# Substitutions in a minibinder against a peptidoglycan-binding protein

The target is a peptidoglycan-binding protein from Streptomycetaceae.

Target sequence: MSTAQEWTPPQLRPEHELVAMIEHVTTNGYSSNKHDGYDKGLLAALNWAVGRTEQPPVSKAPLGRSVNGTDAKREQYRAYEAMKGGIAEPELREVAQEKGRGYLTGAENTLAWAIGGDALWAPWET

Starting minibinder: SLEALEAQFKDAFDRFKVLSKALYLEAKEKAEAKGKDEEIKKLDEAHKEVGEAMDKLKEAAEKTSSEEEIKEIIKALMKEYKKFVKIARELSE

Co-folded model of the target and the binder:
């Protein structure tokens, strides 16, 4: 069984698609006023992926460069690990306590979409 | 291919099981703290519907259902998940 068909390097969606999604969620009342809410995780992931902020949604250290698909996949995984609770590395437990699971879920769902997932995986209503 | 679909199914199942549970618990805790009993009932029902959609996906995978049937079940699961997320998001503030 070859892995070539199953393995595809993660590809970040084009910038215009990420920007359009930010505008969509902002226009439709997806507020970022809550500290630990799903909407805040969603927007944090989008803003980071498009380069509007250096701060990753889960990791503490900035990349120091543009986000690519591999970076987004790794961050998605870290959000997922932080959500599992009680198992993750200490840094991820700390983020889960600070941001809450809703935030981590929002970030995880959004990054999964942002790396070229099927449109069916988008975590928001369109 | 069926193999690619099975890998996609396993990833989706594991992800939504963990994600929906985590979001549900946080939303319920916050809603209980605010005494939003009717909204909690809506949250419980929506979470149950996600669970039922996930059960259908598990059954389809076990029955070696067609690729098209599995895709439709995933589409239905995503629809229920998005509805649940909207309710949970509003309660989590």
């Amino acid at each position: 069984m070859s892995t070539a068909q199953e393995w595809t390097p993660p590809q970040l969606r084009p910038e215009h698609e990420l920007v359009a999604m930010i505008e969509h969620v902002t226009t439709n009342g997806y507020s970022s006023n809550k500290h630990d809410g799903y909407d805040k995780g969603l927007l944090a992931a989008l803003n980071w992926a498009v380069g509007r902020t250096e701060q990753p949604p889960v990791s503490k250290a900035p990349l120091g460069r543009s986000v690519n698909g591999t970076d987004a996949k790794r961050e998605q995984y870290r959000a997922y690990e932080a959500m599992k609770g009680g198992i993750a590395e200490p840094e991820l437990r700390e983020v889960a306590q600070e941001k809450g699971r809703g935030y981590l879920t929002g970030a995880e769902n959004t990054l999964a979409w942002a790396i070229g997932g099927d449109a069916l995986w988008a975590p928001w209503e369109t | 291919s069926l193999e690619a679909l099975e890998a996609q199914f396993k990833d989706a199942f594991d992800r939504f099981k963990v994600l929906s549970k985590a979001l549900y618990l946080e939303a319920k805790e916050k809603a209980e703290a605010k005494g939003k009993d009717e909204e909690i009932k809506k949250l419980d029902e929506a979470h149950k519907e996600v669970g039922e959609a996930m059960d259908k996906l598990k059954e389809a995978a076990e029955k070696t259902s067609s690729e098209e049937e599995i895709k439709e079940i995933i589409k239905a699961l995503m629809k229920e998940y998005k509805k649940f997320v909207k309710i949970a998001r509003e309660l989590s503030e």

Every structure and every change in binding described here is a computational prediction, unconfirmed by measurement.

## 1. What do V to Y at position 18 and I to W at position 74 do?

The mutant is computed to be unfavorable, so the start remains the running best. Binder V18, in helix 1, rests against target Y80, and I74, in helix 3, against target W121. The larger aromatics may crowd these spots, but the mutant has no reliable placement to inspect.

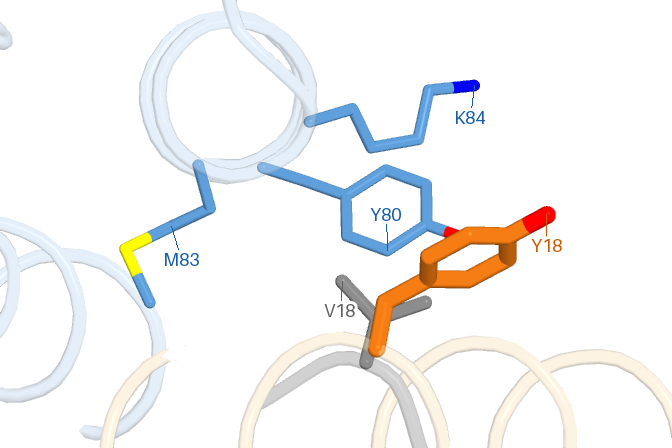
V to Y at position 18, with the old side chain gray, the new one orange, and target Y80, M83 and K84 blue. Here and below, any dashes link polar atoms that lie close in one sampled model; only those that persist from model to model count as bonds in the text.

## 2. How about E to I at position 3 and L to V at position 23?

This pair is computed to be unfavorable and is dropped. Both sit in helix 1, but only L23 consistently meets the target, at T105. Shorter valine may fall out of reach, though the modelled complex is uncertain.

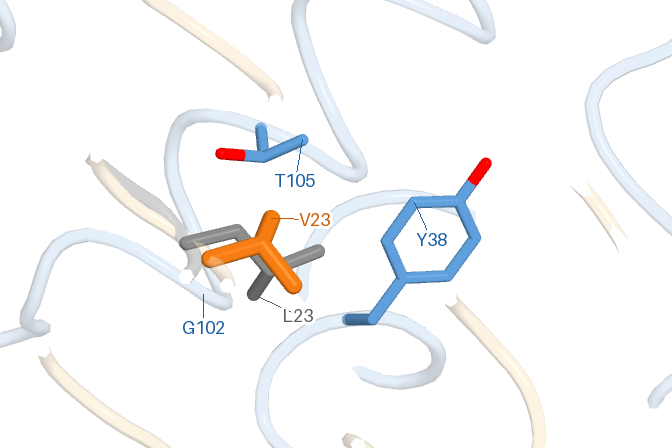
L to V at position 23, near target Y38, G102 and T105.

## 3. What follows from R to G at position 15 and R to W at position 89?

The computed effect is strongly unfavorable, and neither is kept. Binder R15 forms a salt bridge with target E108, as binder R89 does with target D39. The mutant cannot be placed confidently, plausibly because both acids lose their positive partners.

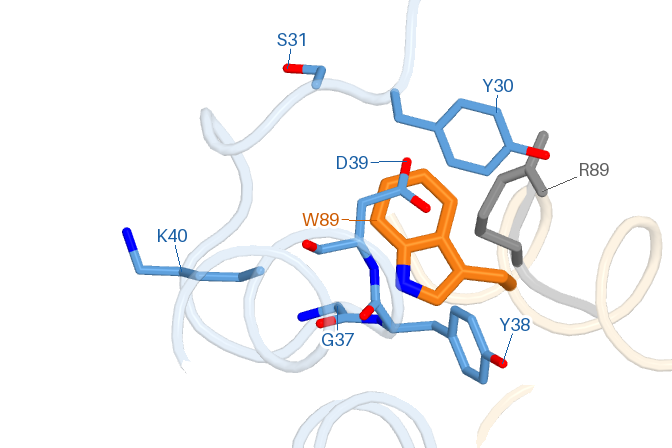
R to W at position 89, overlaid on the earlier pose beside target Y30, Y38 and D39.

## 4. What about L to R at position 19 and L to G at position 23?

These substitutions are computed to be unfavorable, leaving the start in place. The two helix 1 leucines together cover target M83, T105 and E108. Arginine brings charge into that packing and glycine removes a side chain; without a dependable pose, either could be responsible.

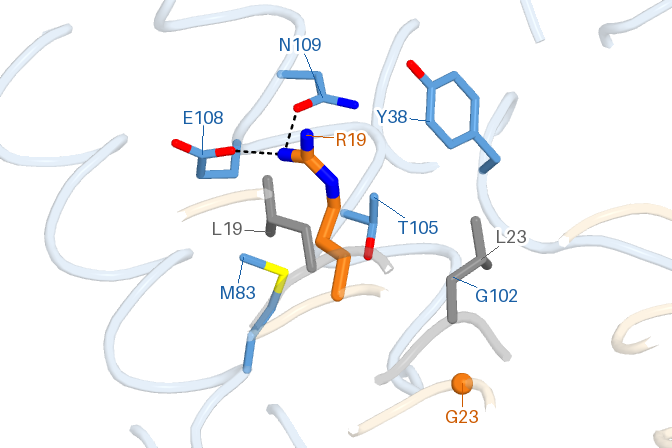
L to R at position 19 and L to G at position 23, with target M83, T105 and E108.

## 5. How do M to K at position 78 and E to R at position 93 fare?

Computed to be favorable, this mutant becomes the running best. In helix 3, K78 keeps methionine's packing against target L120 and W121 and adds a salt bridge to D118. Lysine's long hydrocarbon stem and charged tip seem suited to this mixed patch. The binder's terminal residue trades contact with target K34 for a hydrogen bond to Y30, so either substitution could contribute.

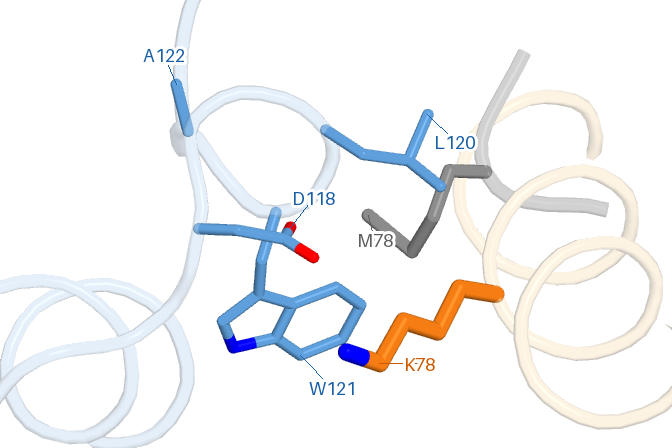
M to K at position 78, beside target D118, L120 and W121.

## 6. What comes of K to L at position 79 and R to P at position 93?

The result is computed to be neutral, and the running best stays. Binder L79 only grazes target L120, where lysine packed, and P93 gives up the hydrogen bond to target Y30. New contacts elsewhere, including binder K86 against target E125, may offset the losses.

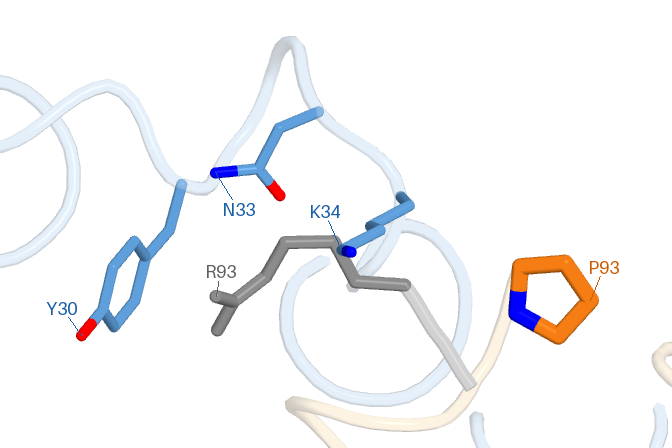
R to P at position 93, near target Y30, N33 and K34.

## 7. What happens with L to H at position 19 and R to W at position 93?

The pair is computed to be strongly favorable and is carried forward. In the running best, L19 packs only against target M83. Histidine also reaches target T105, E108 and N109 and hydrogen-bonds to E108, suggesting that a polar ring suits this partly polar surface.

Binder W93 merely brushes target K34, and the bond to target Y30 is gone. The whole binder also shifts, bringing its V18 against target M83 and K84 while losing the K78 salt bridge, so histidine cannot take sole credit.

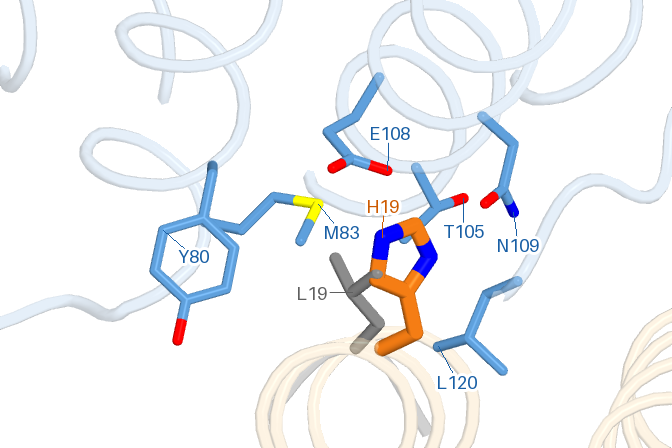
L to H at position 19, among target M83, T105, E108 and N109.

## 8. How do E to D at position 3 and K to L at position 30 compare?

Predicted binding is about the same, so neither is adopted. Both original helix 1 residues lack a lasting target contact. D3 is no different and L30 just skims target H35, which fits positions at the interface's margins.

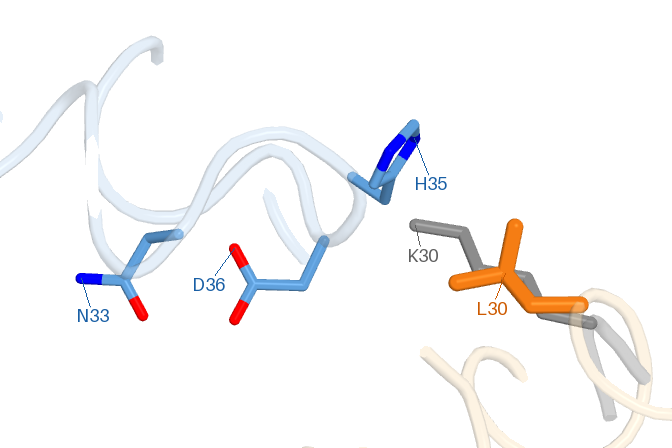
K to L at position 30, near target N33, H35 and D36.

## 9. What do V to F at position 85 and E to V at position 90 bring?

This mutant is computed to be strongly favorable and becomes the running best. In helix 3, V85 no longer holds a steady contact, whereas phenylalanine reaches target Y38 and W121. Position 90 stays off the target, making aromatic packing the likelier explanation, although it is not tested alone. Binder K78 also regains its salt bridge, and W93 engages target Y30 and D36.

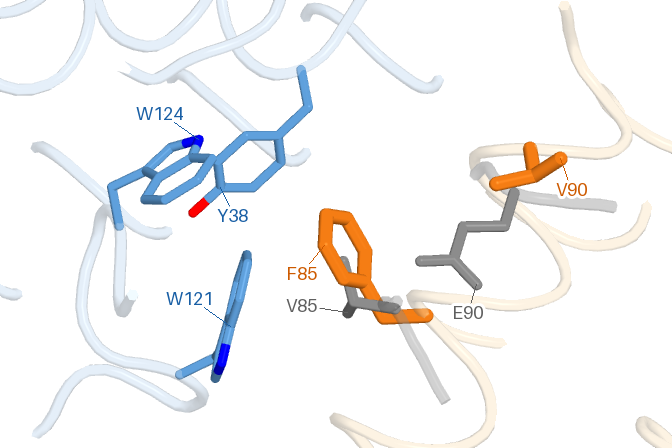
V to F at position 85 and E to V at position 90, with target Y38, W121 and W124.

## 10. What about R to W at position 15 and R to V at position 89?

Together they are computed to be strongly unfavorable and are discarded. Binder R15 pairs with target E108, and R89 with target D36 and D39. Neither replacement can form salt bridges, which may be why no convincing pose emerges.

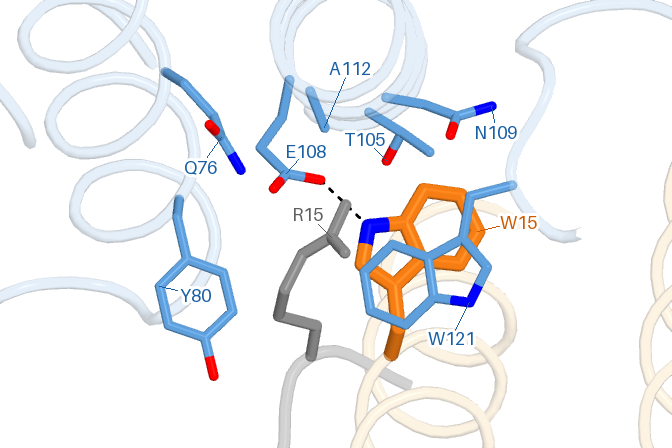
R to W at position 15, near target Y80, E108 and W121.

## 11. How do D to L at position 14 and A to E at position 22 fare?

The computed outcome is strongly unfavorable, so the running best holds. Binder D14 scarcely meets target Y80, while A22 tucks against target M83 and R101. Glutamate may be too large there despite the nearby positive charge, but the mutant's placement is uncertain.

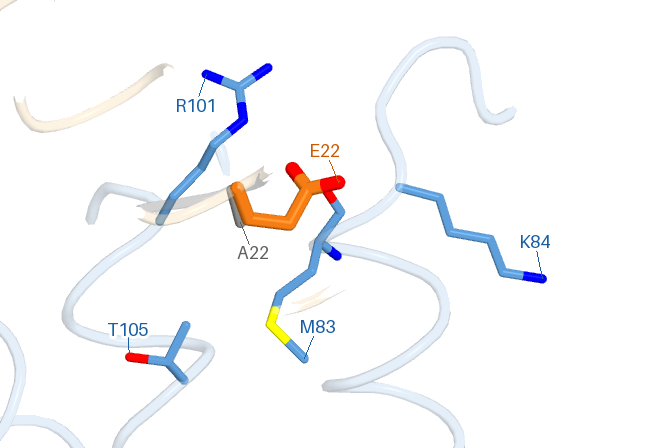
A to E at position 22, overlaid on the earlier pose beside target M83, K84 and R101.

## 12. What follows from Y to F at position 81 and F to N at position 85?

This helix 3 pair is computed to be unfavorable and is left behind. Binder F81 keeps target W121 but loses L120. Small, polar N85 loses target Y38 and hardly reaches W121, supporting the case for a large ring here.

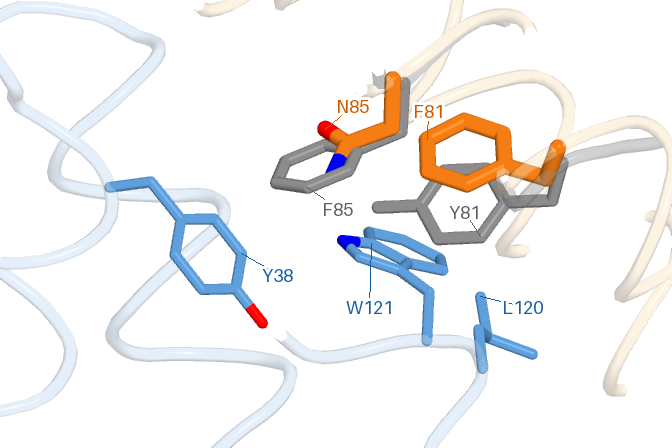
Y to F at position 81 and F to N at position 85, with target Y38, L120 and W121.

## 13. What comes of E to D at position 3 and R to M at position 89?

Computed to be unfavorable, the mutant is set aside. Binder D3 gains a backbone hydrogen bond to target M1, but uncharged M89 loses arginine's salt bridges and its packing against target Y30 and Y38. D3 also appears in the neutral mutant 8, so position 89 is the likelier cause.

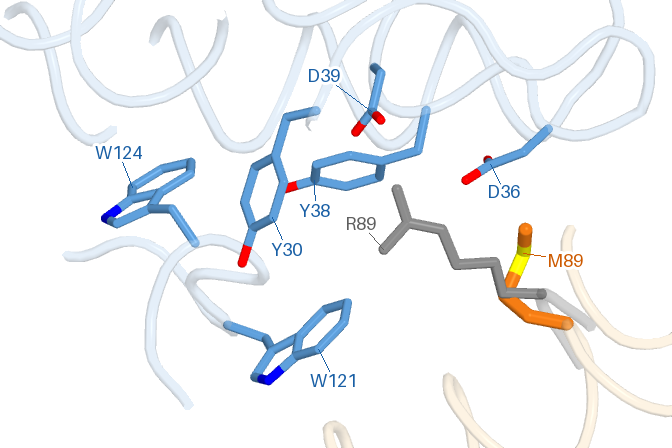
R to M at position 89, near target Y30, D36, Y38 and D39.

## 14. What happens with K to Y at position 78 and R to Q at position 89?

The change is computed to be strongly unfavorable and is not kept. The binder shifts, with Y78 against target L120 and W121 and Q89 against target H35. That packing apparently cannot replace the salt bridges to target D118, D36 and D39.

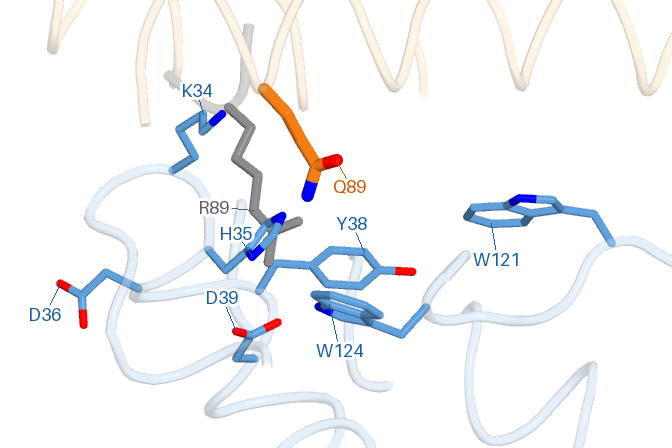
R to Q at position 89, beside target H35, D36 and D39.

## 15. How about Q to E at position 8 and H to G at position 19?

This mutant is computed to be strongly unfavorable and goes no further. Binder Q8 hydrogen-bonds to target D118, a contact glutamate loses, perhaps through charge repulsion. G19 lacks the ring that bonds to target E108 and only grazes M83 and T105. Both losses may matter.

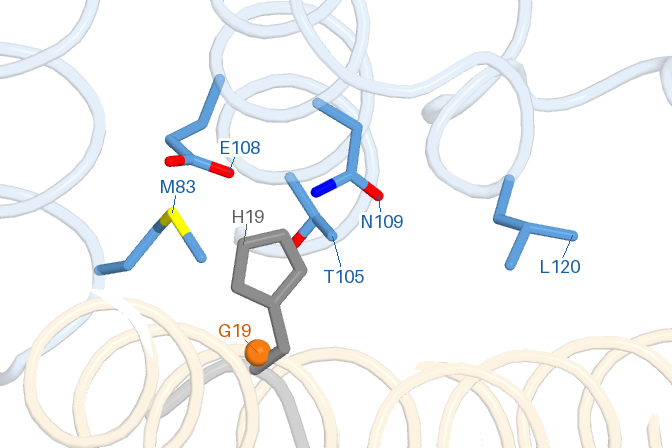
H to G at position 19, with target M83, T105 and E108.

## 16. What do D to N at position 14 and R to K at position 15 do?

They are computed to be strongly unfavorable, leaving the running best unchanged. Binder N14 brushes target Y80 just as aspartate does. K15 keeps the salt bridge to target E108 but loses Y80, L120 and the hydrogen bond to D118's backbone. Arginine's broad, flat tip thus seems to supply more than charge.

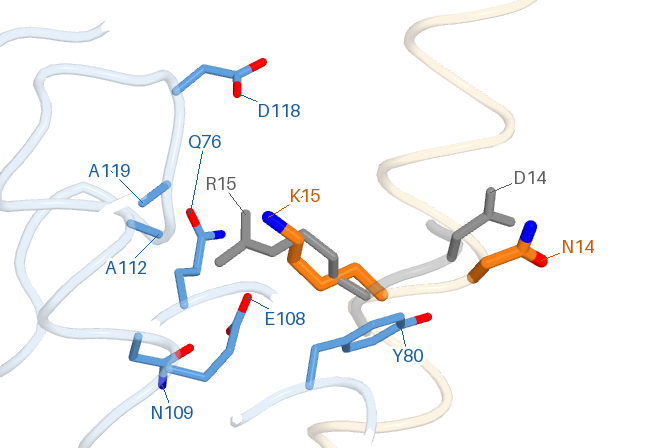
R to K at position 15 and D to N at position 14, near target Y80, E108 and D118.

## What does this target want from a binder?

The best design overall is mutant 9, predicted to bind far better than the start. It differs from the start by H19, K78, F85, V90 and W93.

Final sequence: SLEALEAQFKDAFDRFKVHSKALYLEAKEKAEAKGKDEEIKKLDEAHKEVGEAMDKLKEAAEKTSSEEEIKEIIKALKKEYKKFFKIARVLSW

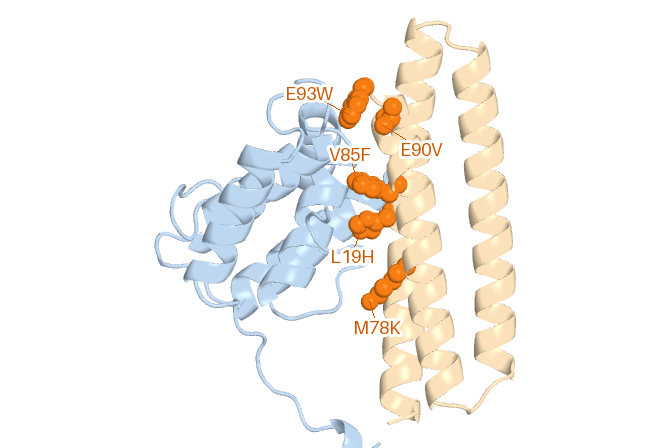
The final complex, with the target pale blue, the binder pale orange and side chains that differ from the start as orange spheres.

On binder helix 1, the predictions favor arginine at 15 and histidine at 19, both engaging target E108, and a neutral hydrogen-bond donor at 8 facing target D118. Compact V18 and A22, along with L23, provide the packing around target M83 and T105.

On helix 3, they favor aromatics at 81 and 85 against target Y38, L120 and W121, flanked by positive charges: lysine at 78 for target D118, and arginine at 89 for target D36 and D39.

They disfavor replacing either arginine, even with lysine at 15, adding bulk at 18 or 22, and shrinking 19, 23 or 85. Because every mutant carries two substitutions, these preferences for individual positions remain inferences.